# Designing a minibinder against an SCA7 domain

The target is an SCA7 domain-containing protein from Dothideomycetidae fungi, and the sequence used here may be just one domain of it.

Target sequence: MDHTQTQHGSQPDSNQAHASRPKASVDIEKQCGVPLPSGAQCARSLTCTRHGFAAKRAVPGRSAPFDQLLAEYRRAS

Starting binder, 90 residues: PLPFEELKSPAAVRDVVLAEADKFFKDYFPDDDYKITEDDYDELTRGLKDLFDEIKKAFADNEEKKKVIDYVYDLKKIMLEDDYNESLNN

The site centers on a target loop running from Arg44 to Gly52, flanked by helices that carry Phe53, Arg57 and Arg74. The binder meets it with its first helix, the loop that follows, and its third helix. All the complexes are computer models, and the binding outcomes are predictions drawn from them rather than measurements.

Each variant is compared with the parent sequence, meaning the best design up to that point. Edits are always made in the binder.

## The binder's first and third helices

Give me a call on D82E with N90D: keep, cut, or indifferent?

Prediction: Indifferent; modeled binding is flat, and the parent sequence stands. Asp82, in the binder's third helix, hydrogen-bonds to target Thr47 and rests against it. The longer glutamate keeps the packing but loses the hydrogen bond, at no evident net cost. Binder position 90 has no lasting contact with the target in either form.

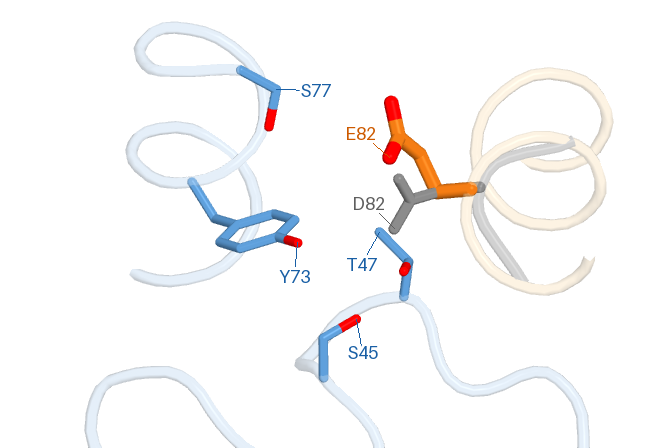
D82E beside target Ser45, Thr47, Tyr73 and Ser77, with the old side chain gray, the new one orange and target residues blue. Only one of the repeated predictions is pictured each time, with dashes for its possible hydrogen bonds; the text follows the consensus of the predictions, so the two can differ.

Is the variant with D22Y and L75S predicted to strengthen or weaken binding?

Prediction: It is predicted to weaken it greatly, and no reliable complex emerges. Asp22, in the binder's first helix, sits against target Gly52 and hydrogen-bonds to the Phe53 backbone. Leu75, in its third helix, covers target Phe53 and Arg74. Tyrosine may crowd the first spot and serine may leave the second bare, but the effects cannot be separated.

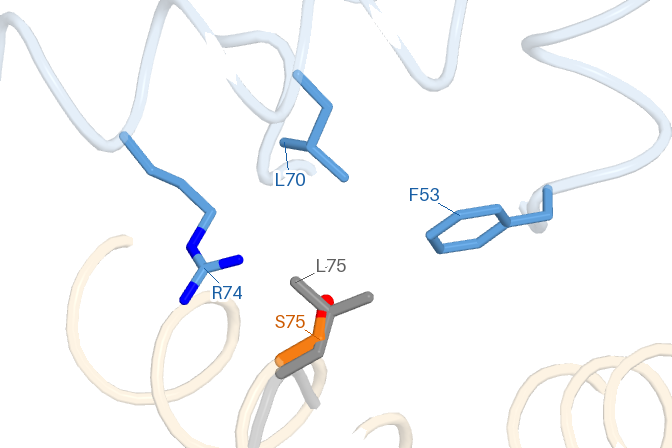
L75S overlaid on the parent's pose, with target Phe53, Leu70 and Arg74.

How would binding shift if the binder took on K26I?

Prediction: It would probably not shift, so the parent sequence stays. Lys26, in the binder's first helix, only grazes target Arg50, and isoleucine only grazes Arg50 and Gly52. Binder Phe29 slips off target Thr49. Removing a positive charge near an arginine makes little difference here.

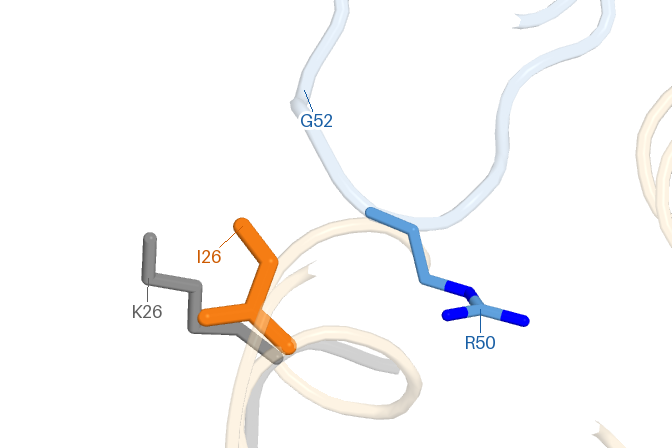
K26I near target Arg50 and Gly52.

Verdict on K26I together with S87D?

Prediction: Beneficial, and both edits enter the parent sequence. Ser87, in the binder's third helix, has no stable partner, whereas aspartate forms salt bridges with target Arg44 and Arg50. Since K26I alone is neutral, this charge pairing probably supplies the gain. It comes despite binder Phe29 leaving target Thr49 and binder Asp32 losing its hydrogen bond to target His51.

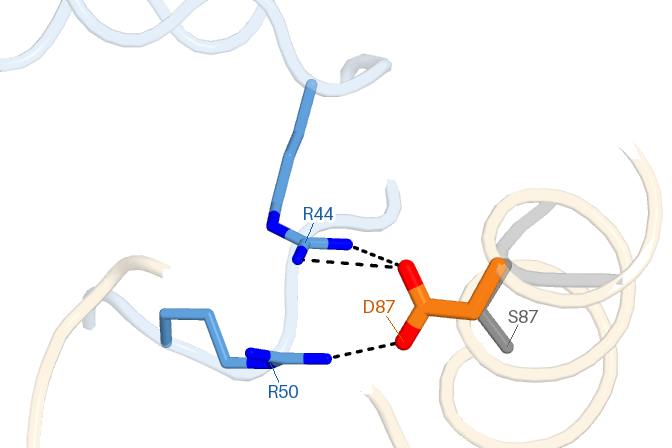
S87D with target Arg44 and Arg50.

## The binder's loop and the residues facing Thr49 and Arg50

I'd welcome your opinion on whether D32P pushes predicted affinity up or down.

Prediction: Neither direction, it seems, and the edit is not adopted. Asp32, in the binder's loop, lies against target Leu36. Proline does too, and adds a backbone hydrogen bond to target Arg50. Neither contact needs an acidic side chain, which may explain the tolerance.

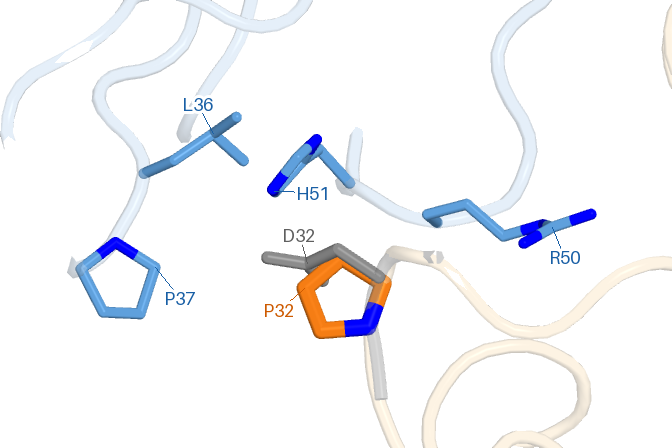
D32P among target Leu36, Pro37, Arg50 and His51.

Keep, cut, or indifferent on L80K?

Prediction: Cut; modeled binding worsens sharply, and the binder has no dependable placement. Leu80, in its third helix, merely brushes target Thr49, too little contact to explain the loss. The leucine may support the binder's own core, where a charged lysine would fit poorly.

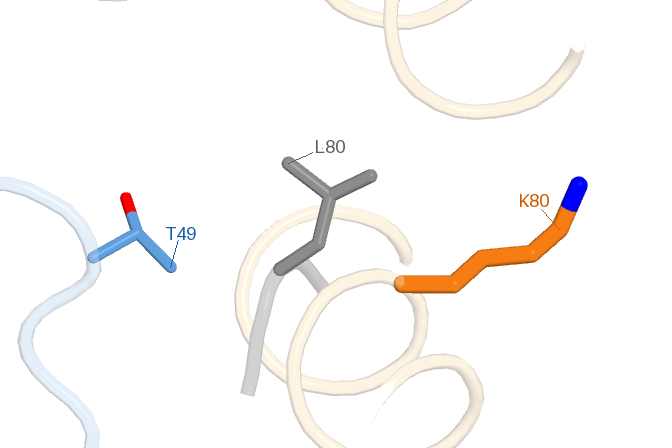
L80K overlaid on the parent's pose, next to target Thr49.

Is the variant with I26P and E86Y predicted to bind more strongly or more weakly?

Prediction: Far more weakly. Binder Pro26 presses on target Arg50, which isoleucine only skims. In the binder's third helix, Tyr86 trades the glutamate's hydrogen bond to target Ser45 for packing on Arg44, and binder Asp82 loses its bond to target Thr47. Added packing elsewhere does not compensate. Proline may distort the first helix, though neither edit is tested alone.

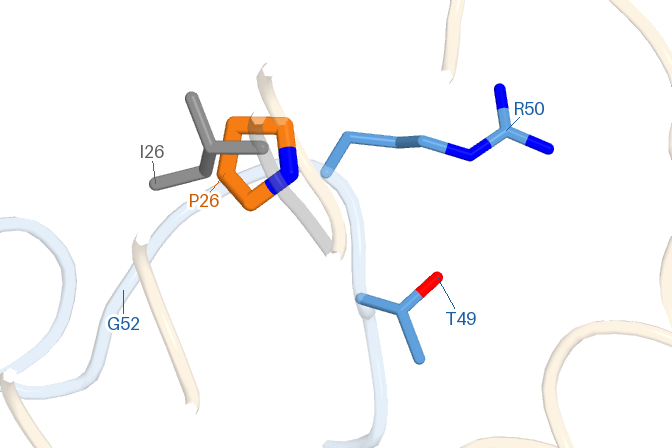
I26P beside target Thr49, Arg50 and Gly52.

How would binding respond if the binder took on Y34Q and L80K?

Prediction: It would likely weaken drastically, with no trustworthy bound arrangement. Tyr34, in the binder's loop, hydrogen-bonds to target Arg50 through its backbone, which glutamine could in principle do too. L80K alone produces a similar collapse, so little can be learned about Y34Q.

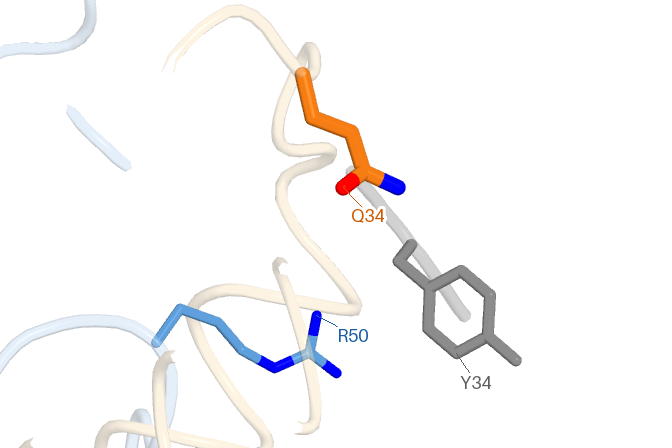
Y34Q overlaid on the parent's pose, near target Arg50.

Verdict on Y34K with E86R?

Prediction: Beneficial, and both edits are carried forward. Binder Lys34 retains the backbone bond to target Arg50. Where Glu86 bonds only to target Ser45, arginine hydrogen-bonds to and lies against both Ser45 and Tyr73. Binder Met79 now reaches target Leu70, Leu80 meets target Thr49, and Asp82 bonds to target Tyr73.

This broader contact appears to outweigh the salt bridges that binder Asp83 and Asp87 lose with target Arg50, along with binder Ile36's packing there. This variant alone cannot divide the credit between its edits.

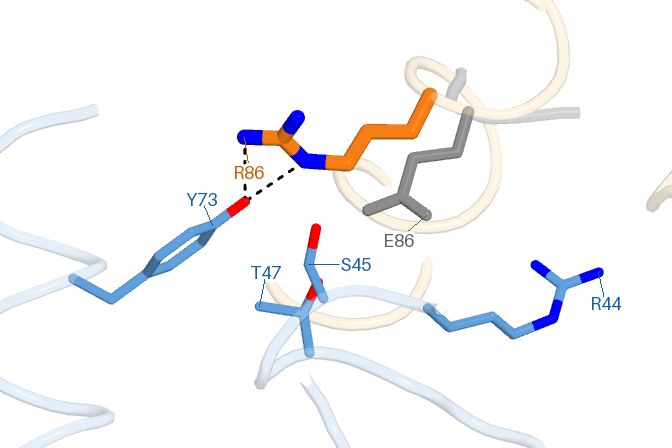
E86R with target Arg44, Ser45, Thr47 and Tyr73.

In your opinion, does F29W push predicted affinity up or down?

Prediction: Down, by a long way, so phenylalanine stays. Phe29, in the binder's loop, leans on target Arg50. Tryptophan touches both Arg50 and Thr49, and binder Arg14 is no longer close to the like-charged target Arg57. These seemingly helpful changes do not explain the result; perhaps the larger ring strains the fit.

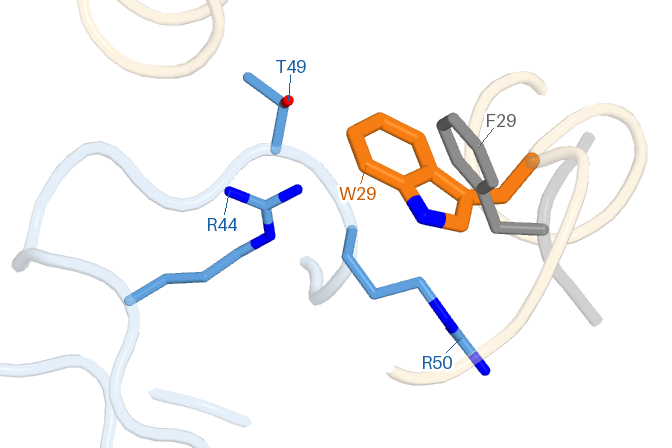
F29W with target Arg44, Thr49 and Arg50, the old binder overlaid on the new pose.

## The third helix along the target's loop

Give me a call on I26A with D83Y: keep, cut, or indifferent?

Prediction: Cut; modeled binding falls steeply, and no convincing complex forms. Binder Ile26 has only glancing contacts. Asp83, in the third helix, forms a salt bridge with target Arg44, nestles against Cys48 and Thr49, and hydrogen-bonds to the Thr49 backbone and side chain. A bulky, neutral tyrosine is unlikely to reproduce that network, making it the likelier cause, though the alanine may contribute.

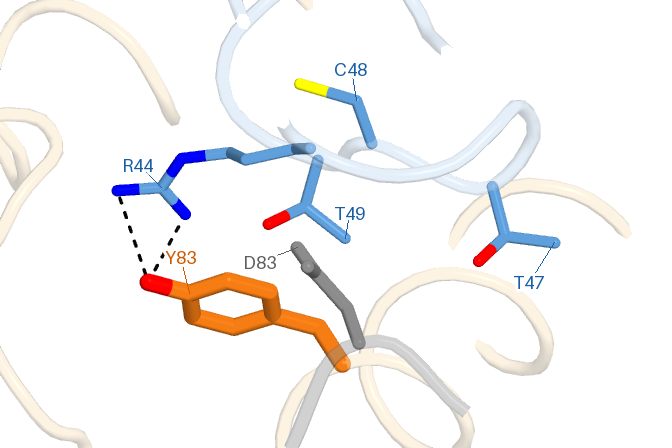
D83Y among target Arg44, Thr47, Cys48 and Thr49.

Is R86E predicted to strengthen or weaken binding?

Prediction: It is predicted to weaken it. Binder Glu86 still hydrogen-bonds to target Ser45 but misses Tyr73. The binder also gives up the Met79 contact with target Leu70, the Leu80 contact with Thr49 and the Asp82 bond to Tyr73, although its Asp87 regains target Arg50. This lone reversal shows that Arg86 matters, probably through its long reach.

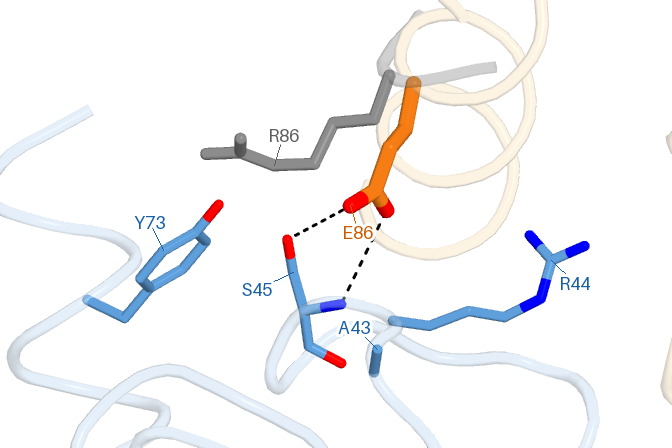
R86E beside target Ala43, Arg44, Ser45 and Tyr73.

What would happen to binding if the binder took on F29Q and R86Y?

Prediction: It would likely weaken. Binder Gln29 stays against target Arg50 and adds hydrogen bonds to it and Thr49. Binder Tyr86, however, lies on target Arg44 in place of Ser45 and Tyr73, and binder Met79 leaves target Leu70. Losing the arginine could account for the decline, so the glutamine's own effect remains open.

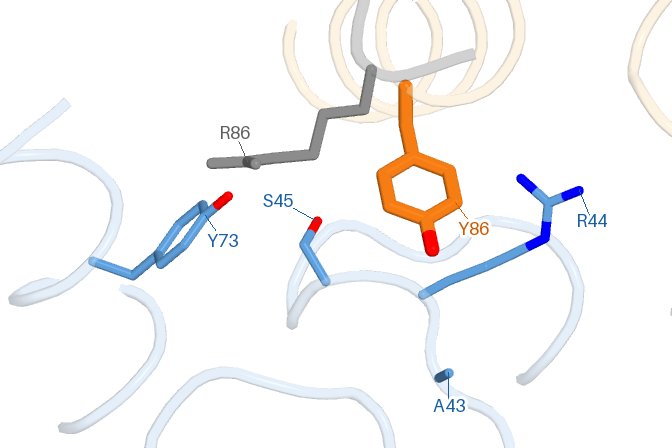
R86Y with target Ala43, Arg44, Ser45 and Tyr73.

Verdict on D33N with D83N?

Prediction: Detrimental. In the binder's loop, Asn33 gives up the aspartate's salt bridge with target Arg50. Binder Asn83 loses the bridge to target Arg44 and the bonds to Thr49, bonding to Thr47 instead. The amides are close in size to the acids, so lost negative charge is a plausible cause, at either position or both.

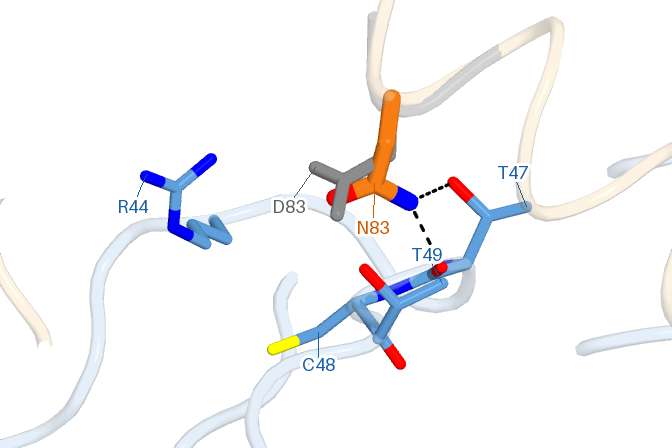
D83N with target Arg44, Thr47, Cys48 and Thr49.

## Around the target's Ser45, Tyr73 and Arg74

Would you expect Y71K with I78V to move affinity up or down?

Prediction: Neither, it seems, and the parent sequence is unchanged. Tyr71 and Ile78, in the binder's third helix, both only skim target Arg74. Lysine loses that touch and valine keeps it, so little contact is at stake. Other shifts, including a new salt bridge from binder Arg14 to target Asp67, bring no net gain.

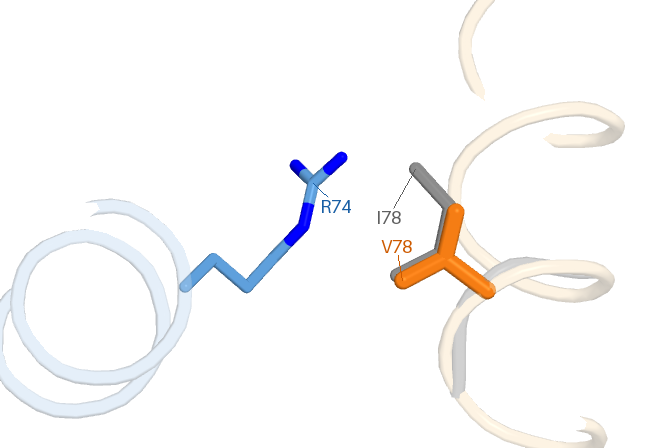
I78V next to target Arg74.

What is your call on K34Y with R86L: keep, cut, or indifferent?

Prediction: Cut; modeled binding worsens. Binder position 34 keeps its backbone bond to target Arg50 with either side chain. Binder Leu86, whose side chain cannot hydrogen-bond, just brushes target Ser45 and misses Tyr73. Binder Asp83 and Asp87 recover their salt bridges with target Arg50, but these apparently cannot replace what the arginine provides.

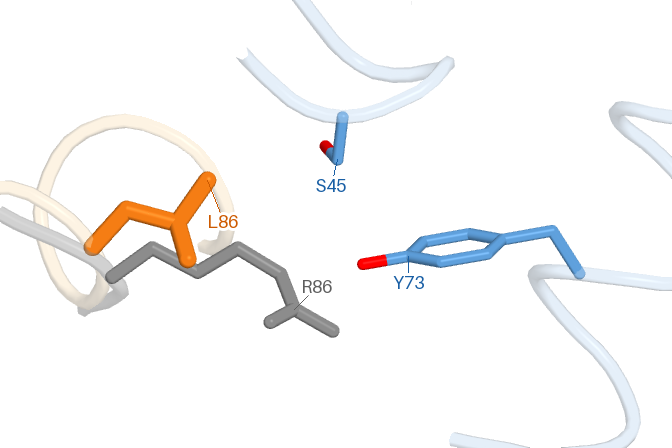
R86L near target Ser45 and Tyr73.

Is the variant with I26L and R86E predicted to tighten or loosen binding?

Prediction: It is predicted to loosen it severely. Binder Glu86 again reaches target Ser45 without Tyr73, and binder Asp82 loses its bond to target Thr47. Binder Leu26 grazes only target Arg50, where isoleucine also grazes Thr49 and Gly52. The drop exceeds that of R86E alone, suggesting that leucine adds a cost, though such faint contacts hardly explain it.

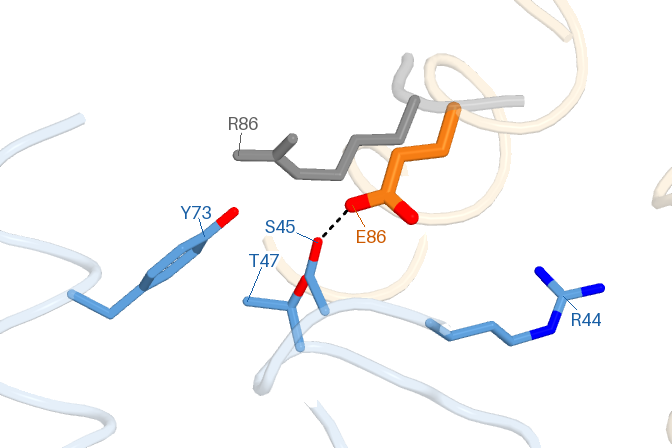
R86E among target Arg44, Ser45, Thr47 and Tyr73.

How would binding shift with F25L and R86F?

Prediction: It would likely weaken. Leu25, in the binder's first helix, rests on target Thr49 as phenylalanine does. Binder Phe86 settles on target Arg44, as tyrosine does there, abandoning Ser45 and Tyr73, while binder Met79 loses target Leu70. That familiar pattern implicates position 86 without clearing F25L.

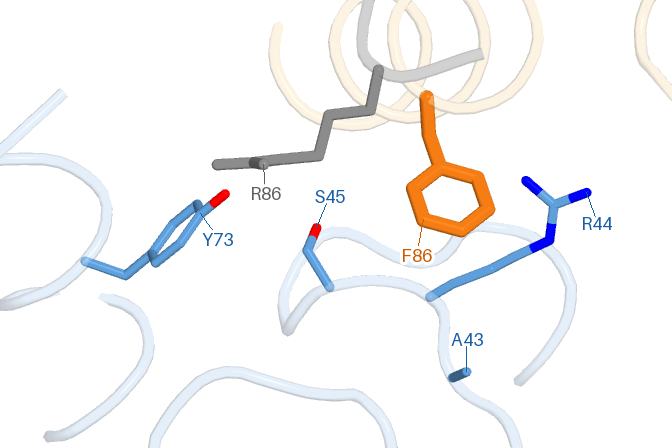
R86F beside target Ala43, Arg44, Ser45 and Tyr73.

Verdict on I78F?

Prediction: Beneficial, and the edit is kept. Binder Ile78 hardly reaches target Arg74, but phenylalanine packs against Thr47, Tyr73, Arg74 and Ser77. Its broad ring seems to fill space that isoleucine and valine leave open. Binder Leu75 also gains contact with target Leu70, and binder Ile26 with target His51.

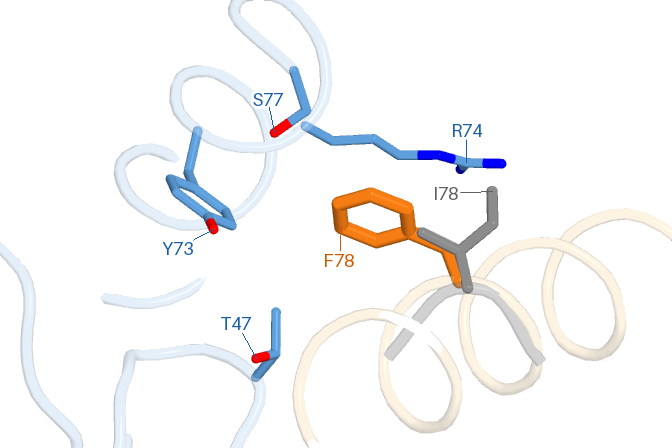
I78F with target Thr47, Tyr73, Arg74 and Ser77.

## What the target wants from a binder

The best design carries K26I, Y34K, I78F, E86R and S87D. It is predicted to bind far better than the starting binder, with a confidently modeled interface.

Its sequence: PLPFEELKSPAAVRDVVLAEADKFFIDYFPDDDKKITEDDYDELTRGLKDLFDEIKKAFADNEEKKKVIDYVYDLKKFMLEDDYNRDLNN

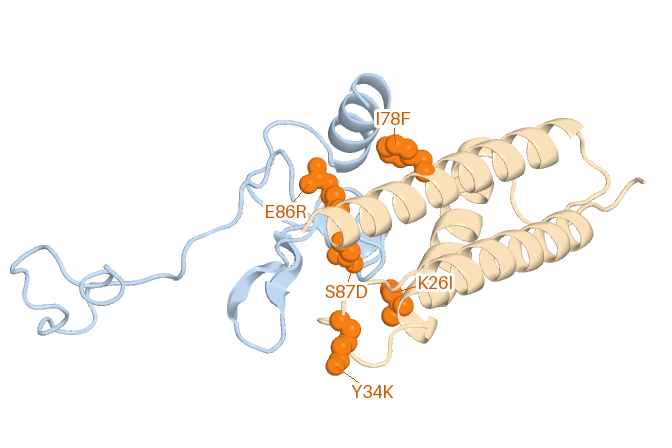
The whole final complex, with the target pale blue, the binder pale orange and side chains that differ from the start as orange spheres.

The predictions favor an interface carried largely by the binder's third helix. They favor an aromatic ring at 78 against target Tyr73 and Arg74, arginine at 86 spanning target Ser45 and Tyr73, and aspartates at 83 and 87 facing target Arg44. Nonpolar binder residues at 18, 75 and 79 cover the target's Phe53 and Leu70 patch, while binder Asp15 pairs with target Arg57 and binder Asp22 holds the target's Phe53 backbone. The binder's loop grips target Arg50 through Phe29 and backbone hydrogen bonds.

The predictions argue against lysine at binder position 80, tryptophan at 29 and glutamate in place of Arg86. On the less direct evidence of paired edits, they also disfavor leucine or aromatic rings at 86, removing the acid at 83, proline or leucine at 26, and combining a bulky residue at 22 with a small polar one at 75.